# Side-chain changes in a nanobody against a Bacillota L7Ae-family protein

The starting design was a 119-residue nanobody modelled against ribosomal protein L7Ae/L30e/S12e/Gadd45 from Bacillota. All structures and effects described here were computed, and none was measured in an experiment. Residues are numbered sequentially along each chain, not by an antibody scheme.

Target sequence: MQAVYKLLGLGQRSRSVVSGDEGVRAKLERHQARLVIVARDAAPATRRDFLVLSARYAVPCVEFGTKGELGIAVGKSPRAVLALLEDNLARRVLDLLERSEDGSV

Starting nanobody: QVQLVESGGGMVQPGGSLRLSCAASGFTFKYDVSSWVRRAPGKGPEWVSYIQSYLGQTLYADSVKGRFTISRDNAKNTLYLQMNSLKPEDTALYYCARGNEEINGYNYWGQGTQVTVSS

Folding the sequences together gives this model.
């Protein structure tokens, strides 16, 4: 799973990732999000809200990592939610998460 | 080019069941999302249910929770909506809608299948 965090860091540096509740909501509303990632330790209301919002805009939404891990990956304080803004980045992350589901604990 | 074709609608008495199908042809997406949306007479569209292909996460409108079940058969490229305990307020034209990972929003829609629940 280190590969996912490295991709998130690269995406942040190339402005292809946004983090935080307000930023992610804005990108969904502007039809700019391709994948939403919610931390597994985010509050239940937050996890549900972003799944519902992502469904409204036809964007995949996955639970992955912790707020701390997501924050570190993008060089910020703990983040409950991220959005990926480019389809190639989103596909690469989804591919890695699928492989992790097949082979990891 | 994607075509979506809904089927399985009809007339049923209150408390009855129907299973809607939505067959997709043309191509498949690995990471897509699908929804059922309904339009009752004289009303705007109402979102009913959602499923994403990755990990099969589902969501339901509060008005249908516990009565409706969304599912998909990837081998047949078909989306389903099992509707149980139907009520007159479920009467509507039901559409399936599909989005892909390249574009935000539901870009592919079927023509709809009519569900009528009355005594």
């Amino acid at each position: 799973m280190q590969a996912v965090y490295k991709l998130l860091g690269l995406g942040q540096r190339s402005r292809s990732v946004v983090s935080g509740d307000e930023g992610v909501r804005a990108k969904l509303e502007r039809h700019q999000a391709r994948l939403v990632i919610v931390a597994r330790d985010a509050a239940p209301a937050t996890r549900r809200d972003f799944l519902v919002l992502s469904a409204r805009y036809a964007v995949p939404c996955v639970e992955f990592g912790t707020k701390g891990e997501l924050g570190i990956a993008v060089g910020k304080s703990p983040r409950a939610v991220l959005a990926l803004l480019e389809d190639n980045l989103a596909r690469r992350v989804l591919d890695l998460l699928e492989r992790s589901e097949d082979g990891s604990v | 080019q994607v075509q979506l074709v809904e089927s399985g609608g009809g007339m049923v008495q209150p408390g009855g069941s129907l299973r809607l199908s939505c067959a997709a042809s043309g191509f498949t997406f690995k990471y897509d999302v699908s929804s059922w949306v309904r339009r009752a007479p004289g009303k705007g569209p109402e979102w009913v249910s959602y499923i994403q292909s990755y990990l099969g996460q589902t969501l339901y409108a509060d008005s249908v929770k516990g009565r409706f079940t969304i599912s998909r058969d990837n081998a047949k490229n078909t989306l389903y909506l099992q509707m149980n305990s139907l009520k007159p307020e479920d009467t509507a034209l039901y559409y399936c809608a599909r989005g892909n990972e390249e574009i935000n929003g539901y870009n592919y829609w079927g023509q709809g299948t009519q569900v009528t629940v009355s005594s």

All three binding loops met the target. In CDR1, Lys30 and Tyr31 faced the target's C-terminal helix, while Val33 rested on target Ala58 and Pro60. CDR2 stretched from the helix bearing target Ala55, across a strand, to the C-terminal helix. CDR3 reached target His31, Arg34, Arg91 and the region around Ala58. Each mutant was built on, and compared with, the best design up to that point, called the current lead.

## The Ala55 region and surrounding target surface

Y50K was expected to reduce affinity sharply. In CDR2, Tyr50 had rested against target Ala55 and hydrogen-bonded to the backbone of target Val59. The mutant could not be placed reliably on the target. Lysine probably replaced neither the ring's broad surface nor its well-positioned hydroxyl.

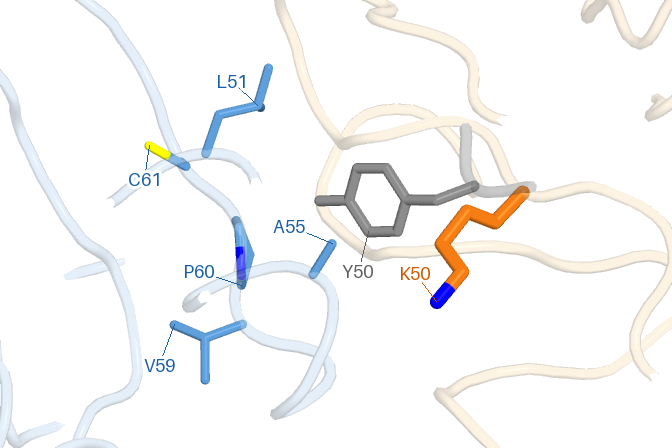
Y50K near target Ala55 and Val59, with the old side chain in gray, the new one in orange and target residues in blue. Each close-up shows one of several predicted models, with close polar atoms joined by dashes; the description keeps to bonds found in a majority of the models.

N104Y, in CDR3, was expected to leave affinity about the same. Asn104 had touched target His31 and hydrogen-bonded to Arg34 and the Ala33 backbone. Tyrosine instead bonded to the target's Leu28 backbone and spread over His31 to Arg34, Tyr57 and Val59, while binder Gly105 lost its backbone bond to target Tyr57. Gains and losses may have cancelled, and asparagine stayed.

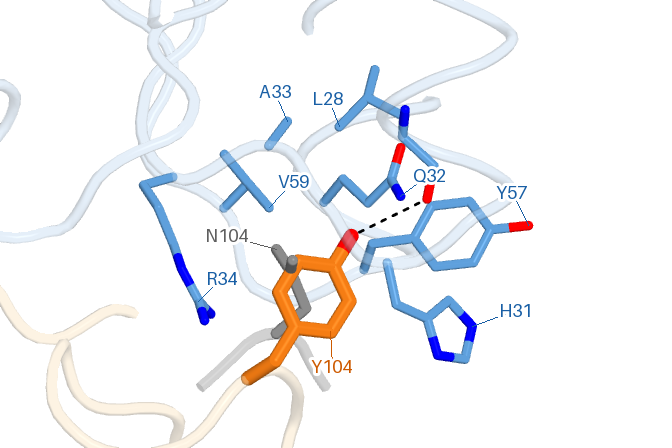
N104Y among target Leu28, His31, Arg34 and Tyr57.

The L55G mutant was expected to be a weaker binder. Leu55 of CDR2 had leaned on target Glu101, and with glycine no dependable binding arrangement emerged. Glycine removes the side chain and also frees the backbone, so a looser loop may have mattered as much as the lost contact.

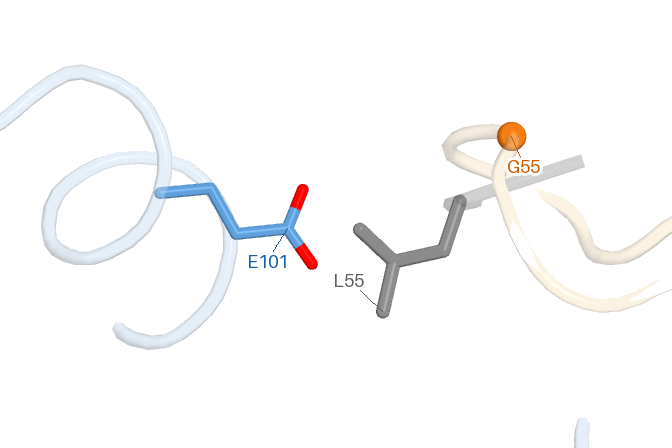
L55G beside target Glu101.

K30H made little difference to expected affinity and was not kept. Lys30 of CDR1 had formed salt bridges with target Asp95 and Glu98, whereas histidine hydrogen-bonded to Glu98. Surface salt bridges compete with water, which may explain why a polar contact served about as well.

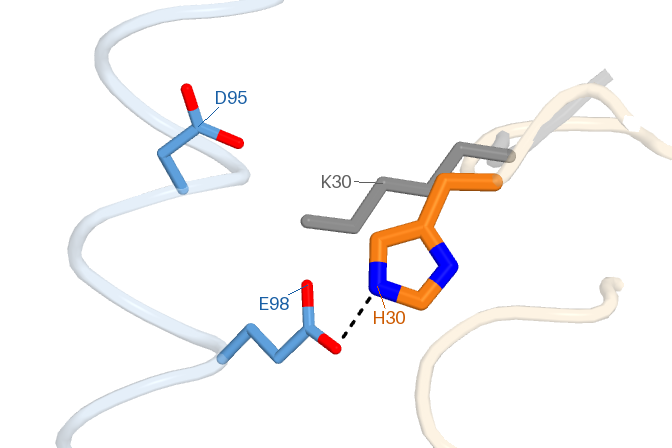
K30H facing target Asp95 and Glu98.

With Y106A, the nanobody was expected to be a far weaker binder. Tyr106 of CDR3 had covered target Ala58 and hydrogen-bonded to the backbone of target Ala55. The mutant's position was uncertain, but a methyl group was presumably too small for the first role and cannot perform the second.

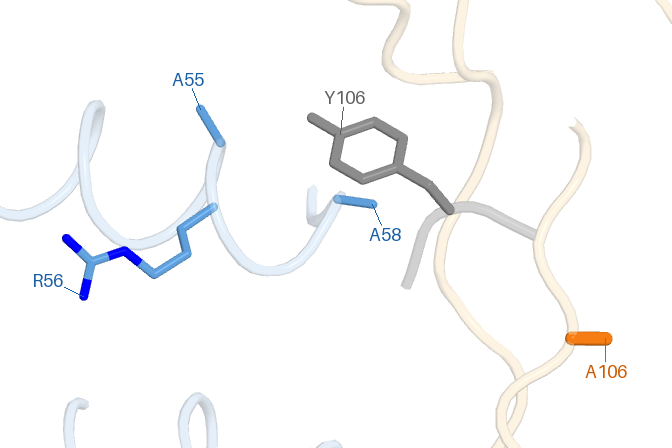
Y106A laid onto the earlier design's pose, near target Ala55, Arg56 and Ala58.

Y50N was expected to reduce affinity, and it yielded no trustworthy model of the complex. Asparagine can form hydrogen bonds, but it was probably too short to reach the target's Val59 backbone or cover Ala55 as binder Tyr50 had. Polarity alone did not appear to be enough here.

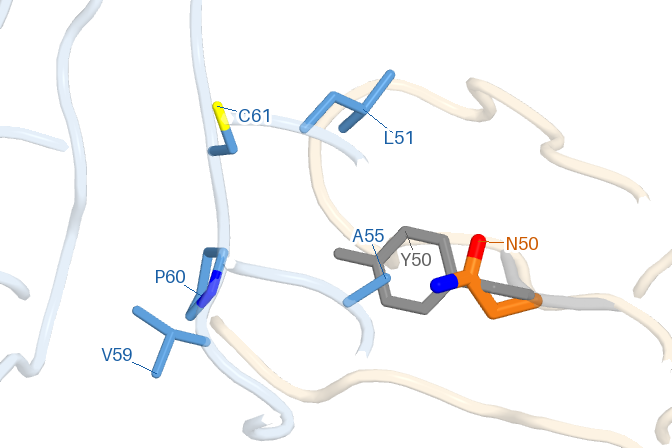
Y50N overlaid on the earlier design's pose, near target Ala55 and Val59.

Y54R+L59K, both in CDR2, was expected to reduce affinity greatly. Tyr54 had lain against target Val62, Leu97 and Glu98, bonding to the Leu97 backbone, and binder Leu59 had met target Leu51 and Val52. The mutant found no convincing fit. Both changes brought charge to largely nonpolar patches, a plausible cost, but their separate effects were unknown.

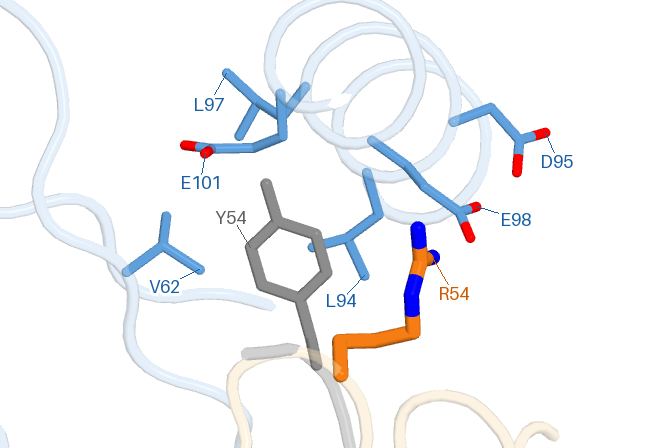
Y54R laid onto the earlier design's pose, near target Val62, Leu97 and Glu98.

Y106M was expected to give a much weaker binder, and its placement was unresolved. Methionine offers nonpolar bulk, but it lacks the flat ring that covered target Ala58 and a hydroxyl for the target's Ala55 backbone. Together with Y106A, this suggested that the site needed the ring, the hydroxyl or both. The starting design remained the current lead.

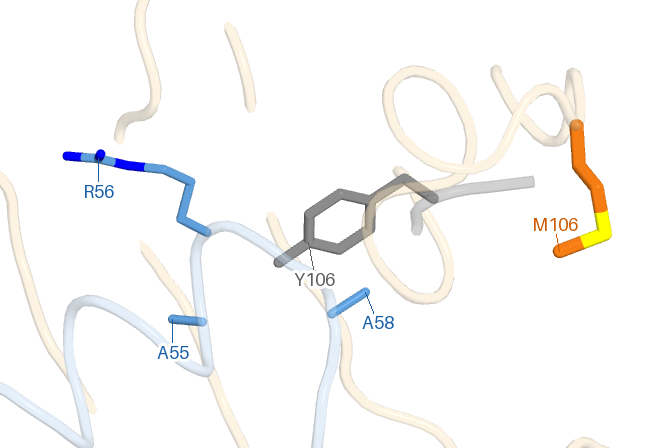
Y106M overlaid on the earlier design's pose, beside target Ala55, Arg56 and Ala58.

## CDR3 around target Arg34

E101L was expected to enhance affinity greatly. Binder Glu101 had formed a salt bridge with target Arg91. Leucine instead nestled among target Pro60, Ala90, Arg91 and Leu94, and its backbone hydrogen-bonded to target Arg34. Despite the nearby arginine, this mostly nonpolar patch apparently suited a hydrophobic side chain better than an acid.

Elsewhere, binder Tyr31 gained a bond to the target's Asp95 backbone and binder Asp62 a salt bridge with target Arg48, while binder Gly105 lost its bond to target Tyr57. The mutant became the current lead.

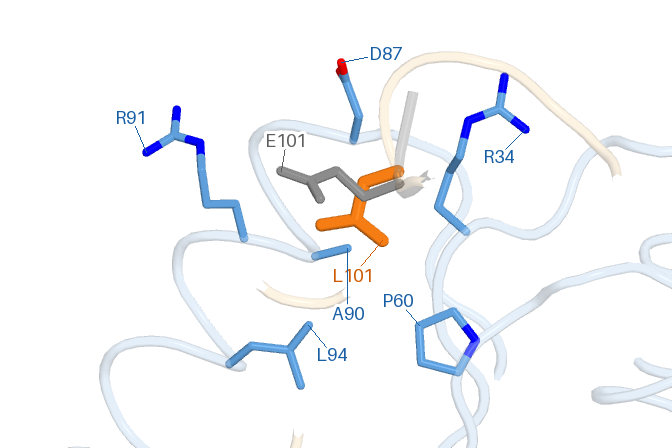
E101L among target Arg34, Pro60, Ala90, Arg91 and Leu94.

Adding N104P was expected to make a stronger binder. In the current lead, Asn104 had touched target His31 and bonded to its backbone, whereas proline rested against target Arg34. Binder Tyr50 lost its bond to target Val59, binder Asp62 its salt bridge, and binder Tyr106 its packing against target Ala55. These contacts did not explain the gain, though proline may have steadied the loop. The change was carried forward.

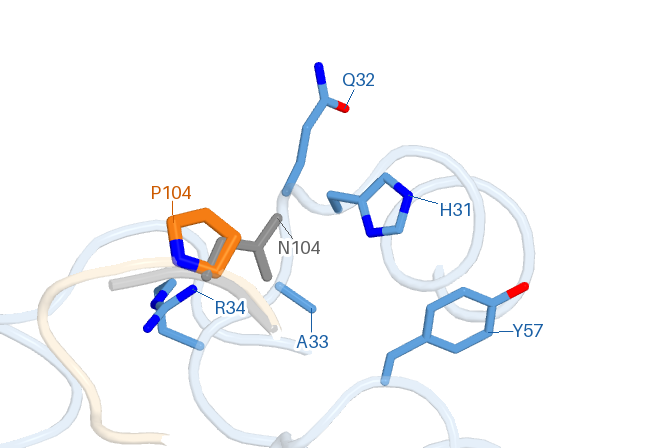
N104P near target His31 and Arg34.

## CDR1, CDR2 and the surface around the target's C-terminal helix

Y54F left expected affinity essentially unchanged. Binder Tyr54 had contacted target Val62, Leu94, Leu97 and Glu98, with hydrogen bonds to the target's Glu101 and Leu97 backbone. Phenylalanine kept the Val62 and Leu94 contacts, and binder Gln57 gained a bond to the target's Cys61 backbone. The hydroxyl seemed dispensable, but the current lead retained tyrosine.

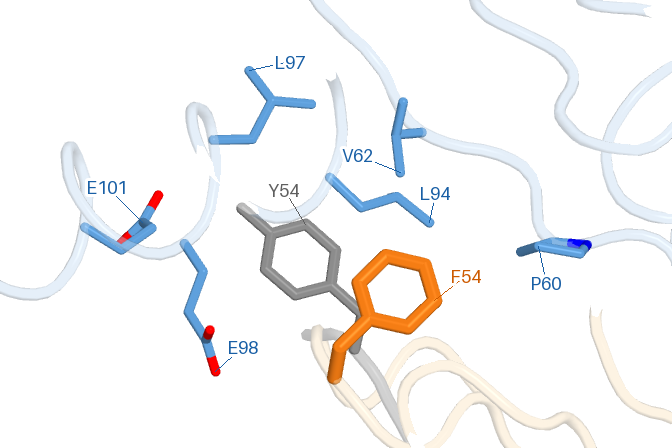
Y54F beside target Val62, Leu94, Leu97 and Glu101.

The Y31F mutant was expected to bind about as well as the current lead and was not adopted. Binder Tyr31 had packed against target Leu94 and Asp95, bonding to their backbones and to the Asp95 and Glu98 side chains. Phenylalanine lost the bonds but lay against the same residues. Binder Gln52 also gained contact with target Pro60 and Cys61, and binder Leu55 with target Val62. The ring may have supplied most of this position's value.

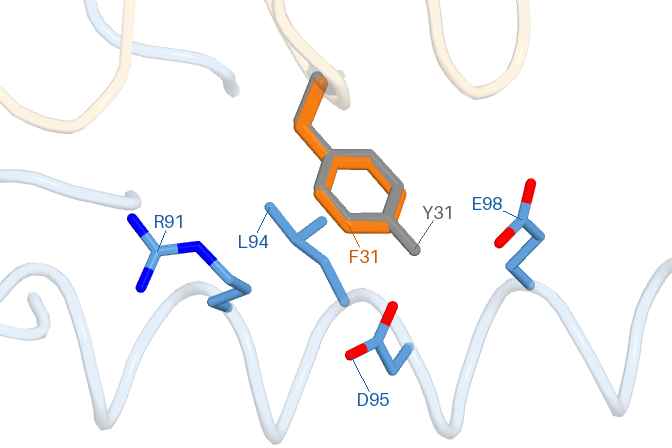
Y31F against target Leu94, Asp95 and Glu98.

V33Y was expected to reduce affinity severely. The compact Val33 of CDR1 had sat on target Ala58 and Pro60, and the mutant had no reliably predicted orientation. There was probably too little room for a large ring against this target loop.

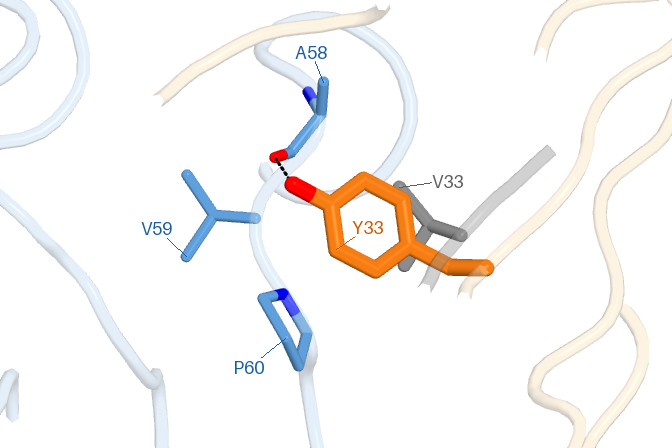
V33Y next to target Ala58, Val59 and Pro60.

L55Y+G99V was expected to be a far weaker binder. Binder Leu55 had only grazed target Glu101, and Gly99 of CDR3 had just brushed target Ala58. The mutant complex could not be modelled with confidence. Either larger side chain might have caused crowding, or valine might have distorted CDR3, but neither change was tested alone.

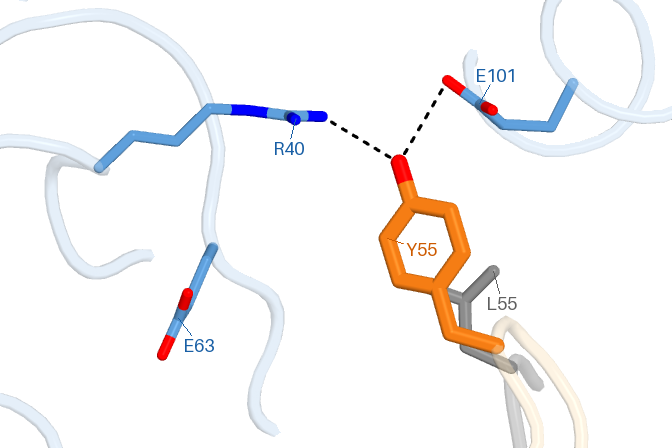
L55Y near target Arg40, Glu63 and Glu101.

Y31I was expected to reduce affinity. Where binder Tyr31 had engaged target Leu94, Asp95 and Glu98, isoleucine made no consistent contact. Added packing of binder Leu55 against target Glu101, and of binder Leu101 against target Ala90, did not compensate. Since phenylalanine had been tolerated, the position seemed to need the reach and flat face of a ring.

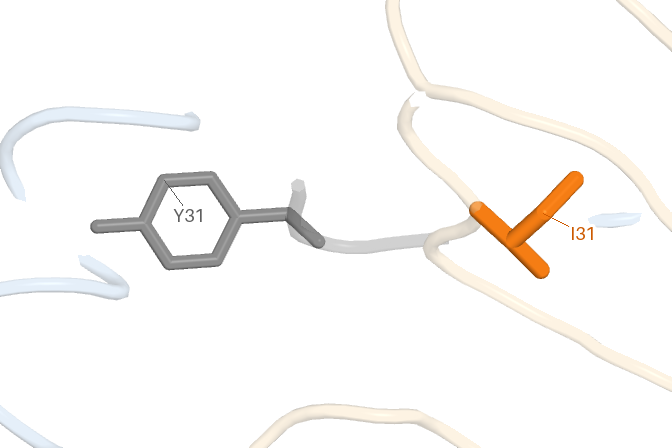
Y31I with the old binder laid onto the new pose and no target residue close enough to be drawn.

## CDR2 and CDR3 near target Leu51 and His31

L55D+P104Y was expected to enhance affinity and became the current lead. Binder position 55 stayed marginal, exchanging a faint contact with target Glu101 for one with Cys61. Binder Tyr104 lay against target His31 and Tyr57, where proline had met Arg34. Binder Gln57 and Leu101 gained contact with target Leu51 and Ala90, respectively, while binder Tyr54 lost its bond to the target's Leu97 backbone.

Aromatic packing may have helped. However, tyrosine had been no better than asparagine in the starting design and L55D was never tried alone, so the gain could be assigned only to the pair.

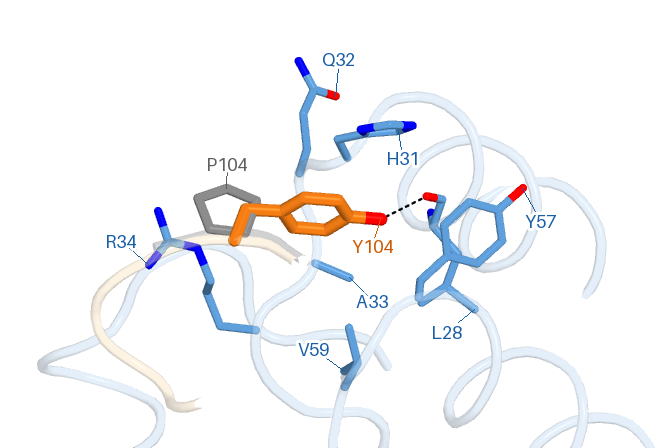
P104Y among target His31, Arg34 and Tyr57.

Q57T, in CDR2, was expected to have little effect on affinity, and glutamine stayed. Both side chains touched target Leu51, suggesting that the shorter threonine could supply the modest packing available there.

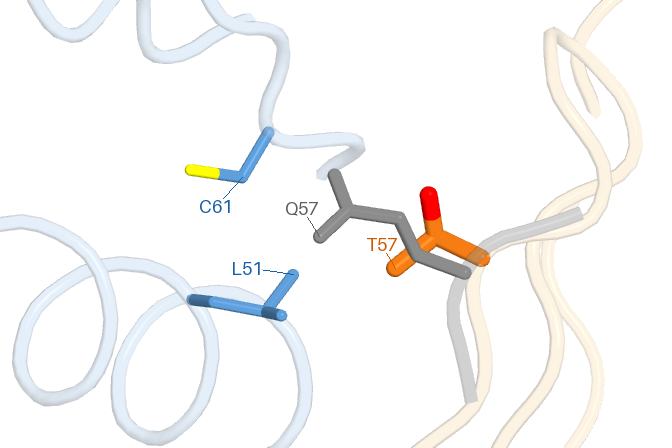
Q57T beside target Leu51 and Cys61.

With L101K+Y104I, a much weaker binder was expected. Binder Leu101 had occupied the patch formed by target Pro60, Ala90, Arg91 and Leu94, and binder Tyr104 had met target His31 and Tyr57. No credible placement emerged for the mutant. Lysine would bring positive charge to a nonpolar site beside an arginine, and isoleucine would give up the aromatic contacts. Either could have contributed.

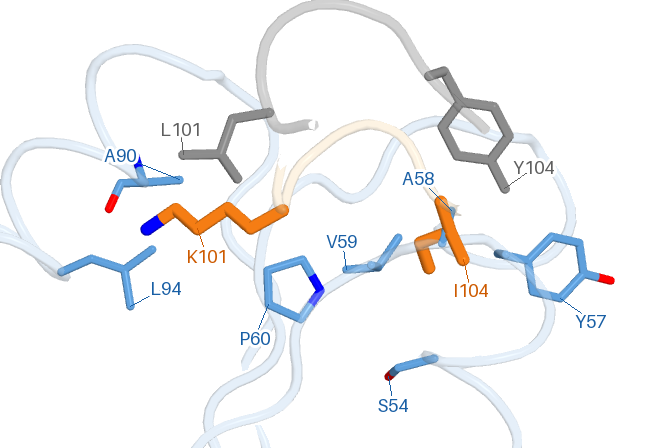
L101K+Y104I laid onto the earlier design's pose, near target Tyr57, Pro60, Ala90 and Leu94.

## The interface as a whole

The best design of the series carried L55D+E101L+N104Y relative to the start and was expected to be a far stronger binder than the starting nanobody.

Final nanobody: QVQLVESGGGMVQPGGSLRLSCAASGFTFKYDVSSWVRRAPGKGPEWVSYIQSYDGQTLYADSVKGRFTISRDNAKNTLYLQMNSLKPEDTALYYCARGNLEIYGYNYWGQGTQVTVSS

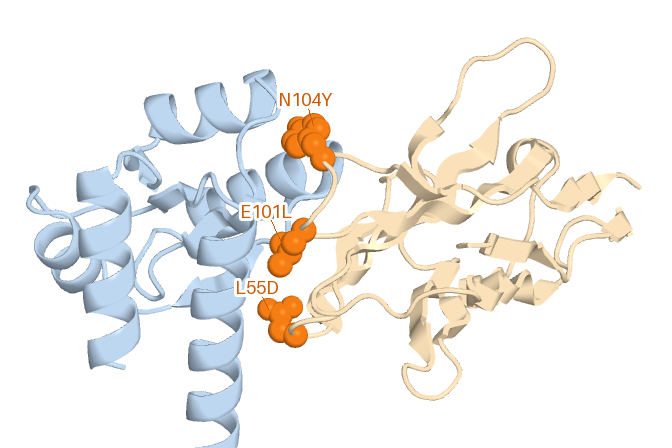
The whole final complex, with the target in pale blue, the binder in pale orange and side chains that differ from the start as orange spheres.

For this target, the predictions favored a hydrophobic side chain, here leucine, at binder position 101, facing target Pro60, Ala90 and Leu94. They also favored tyrosines at binder positions 50 and 106 around target Ala55 and Ala58, with a compact residue such as valine at binder position 33. Along the target's C-terminal helix, aromatic rings suited binder positions 31 and 54, with or without a hydroxyl.

Other binder positions allowed more choice: 30 accepted lysine or histidine, and 57 glutamine or threonine. Position 104 accommodated asparagine, proline or tyrosine, and fared best as tyrosine paired with Asp55.

The predictions disfavored non-aromatic replacements at binder positions 31, 50 and 106, a large ring at 33 and glycine at 55. Positive charge at 54, 59 or 101, added bulk at 55 or 99, and isoleucine at 104 also warranted caution, although that evidence came only from paired changes.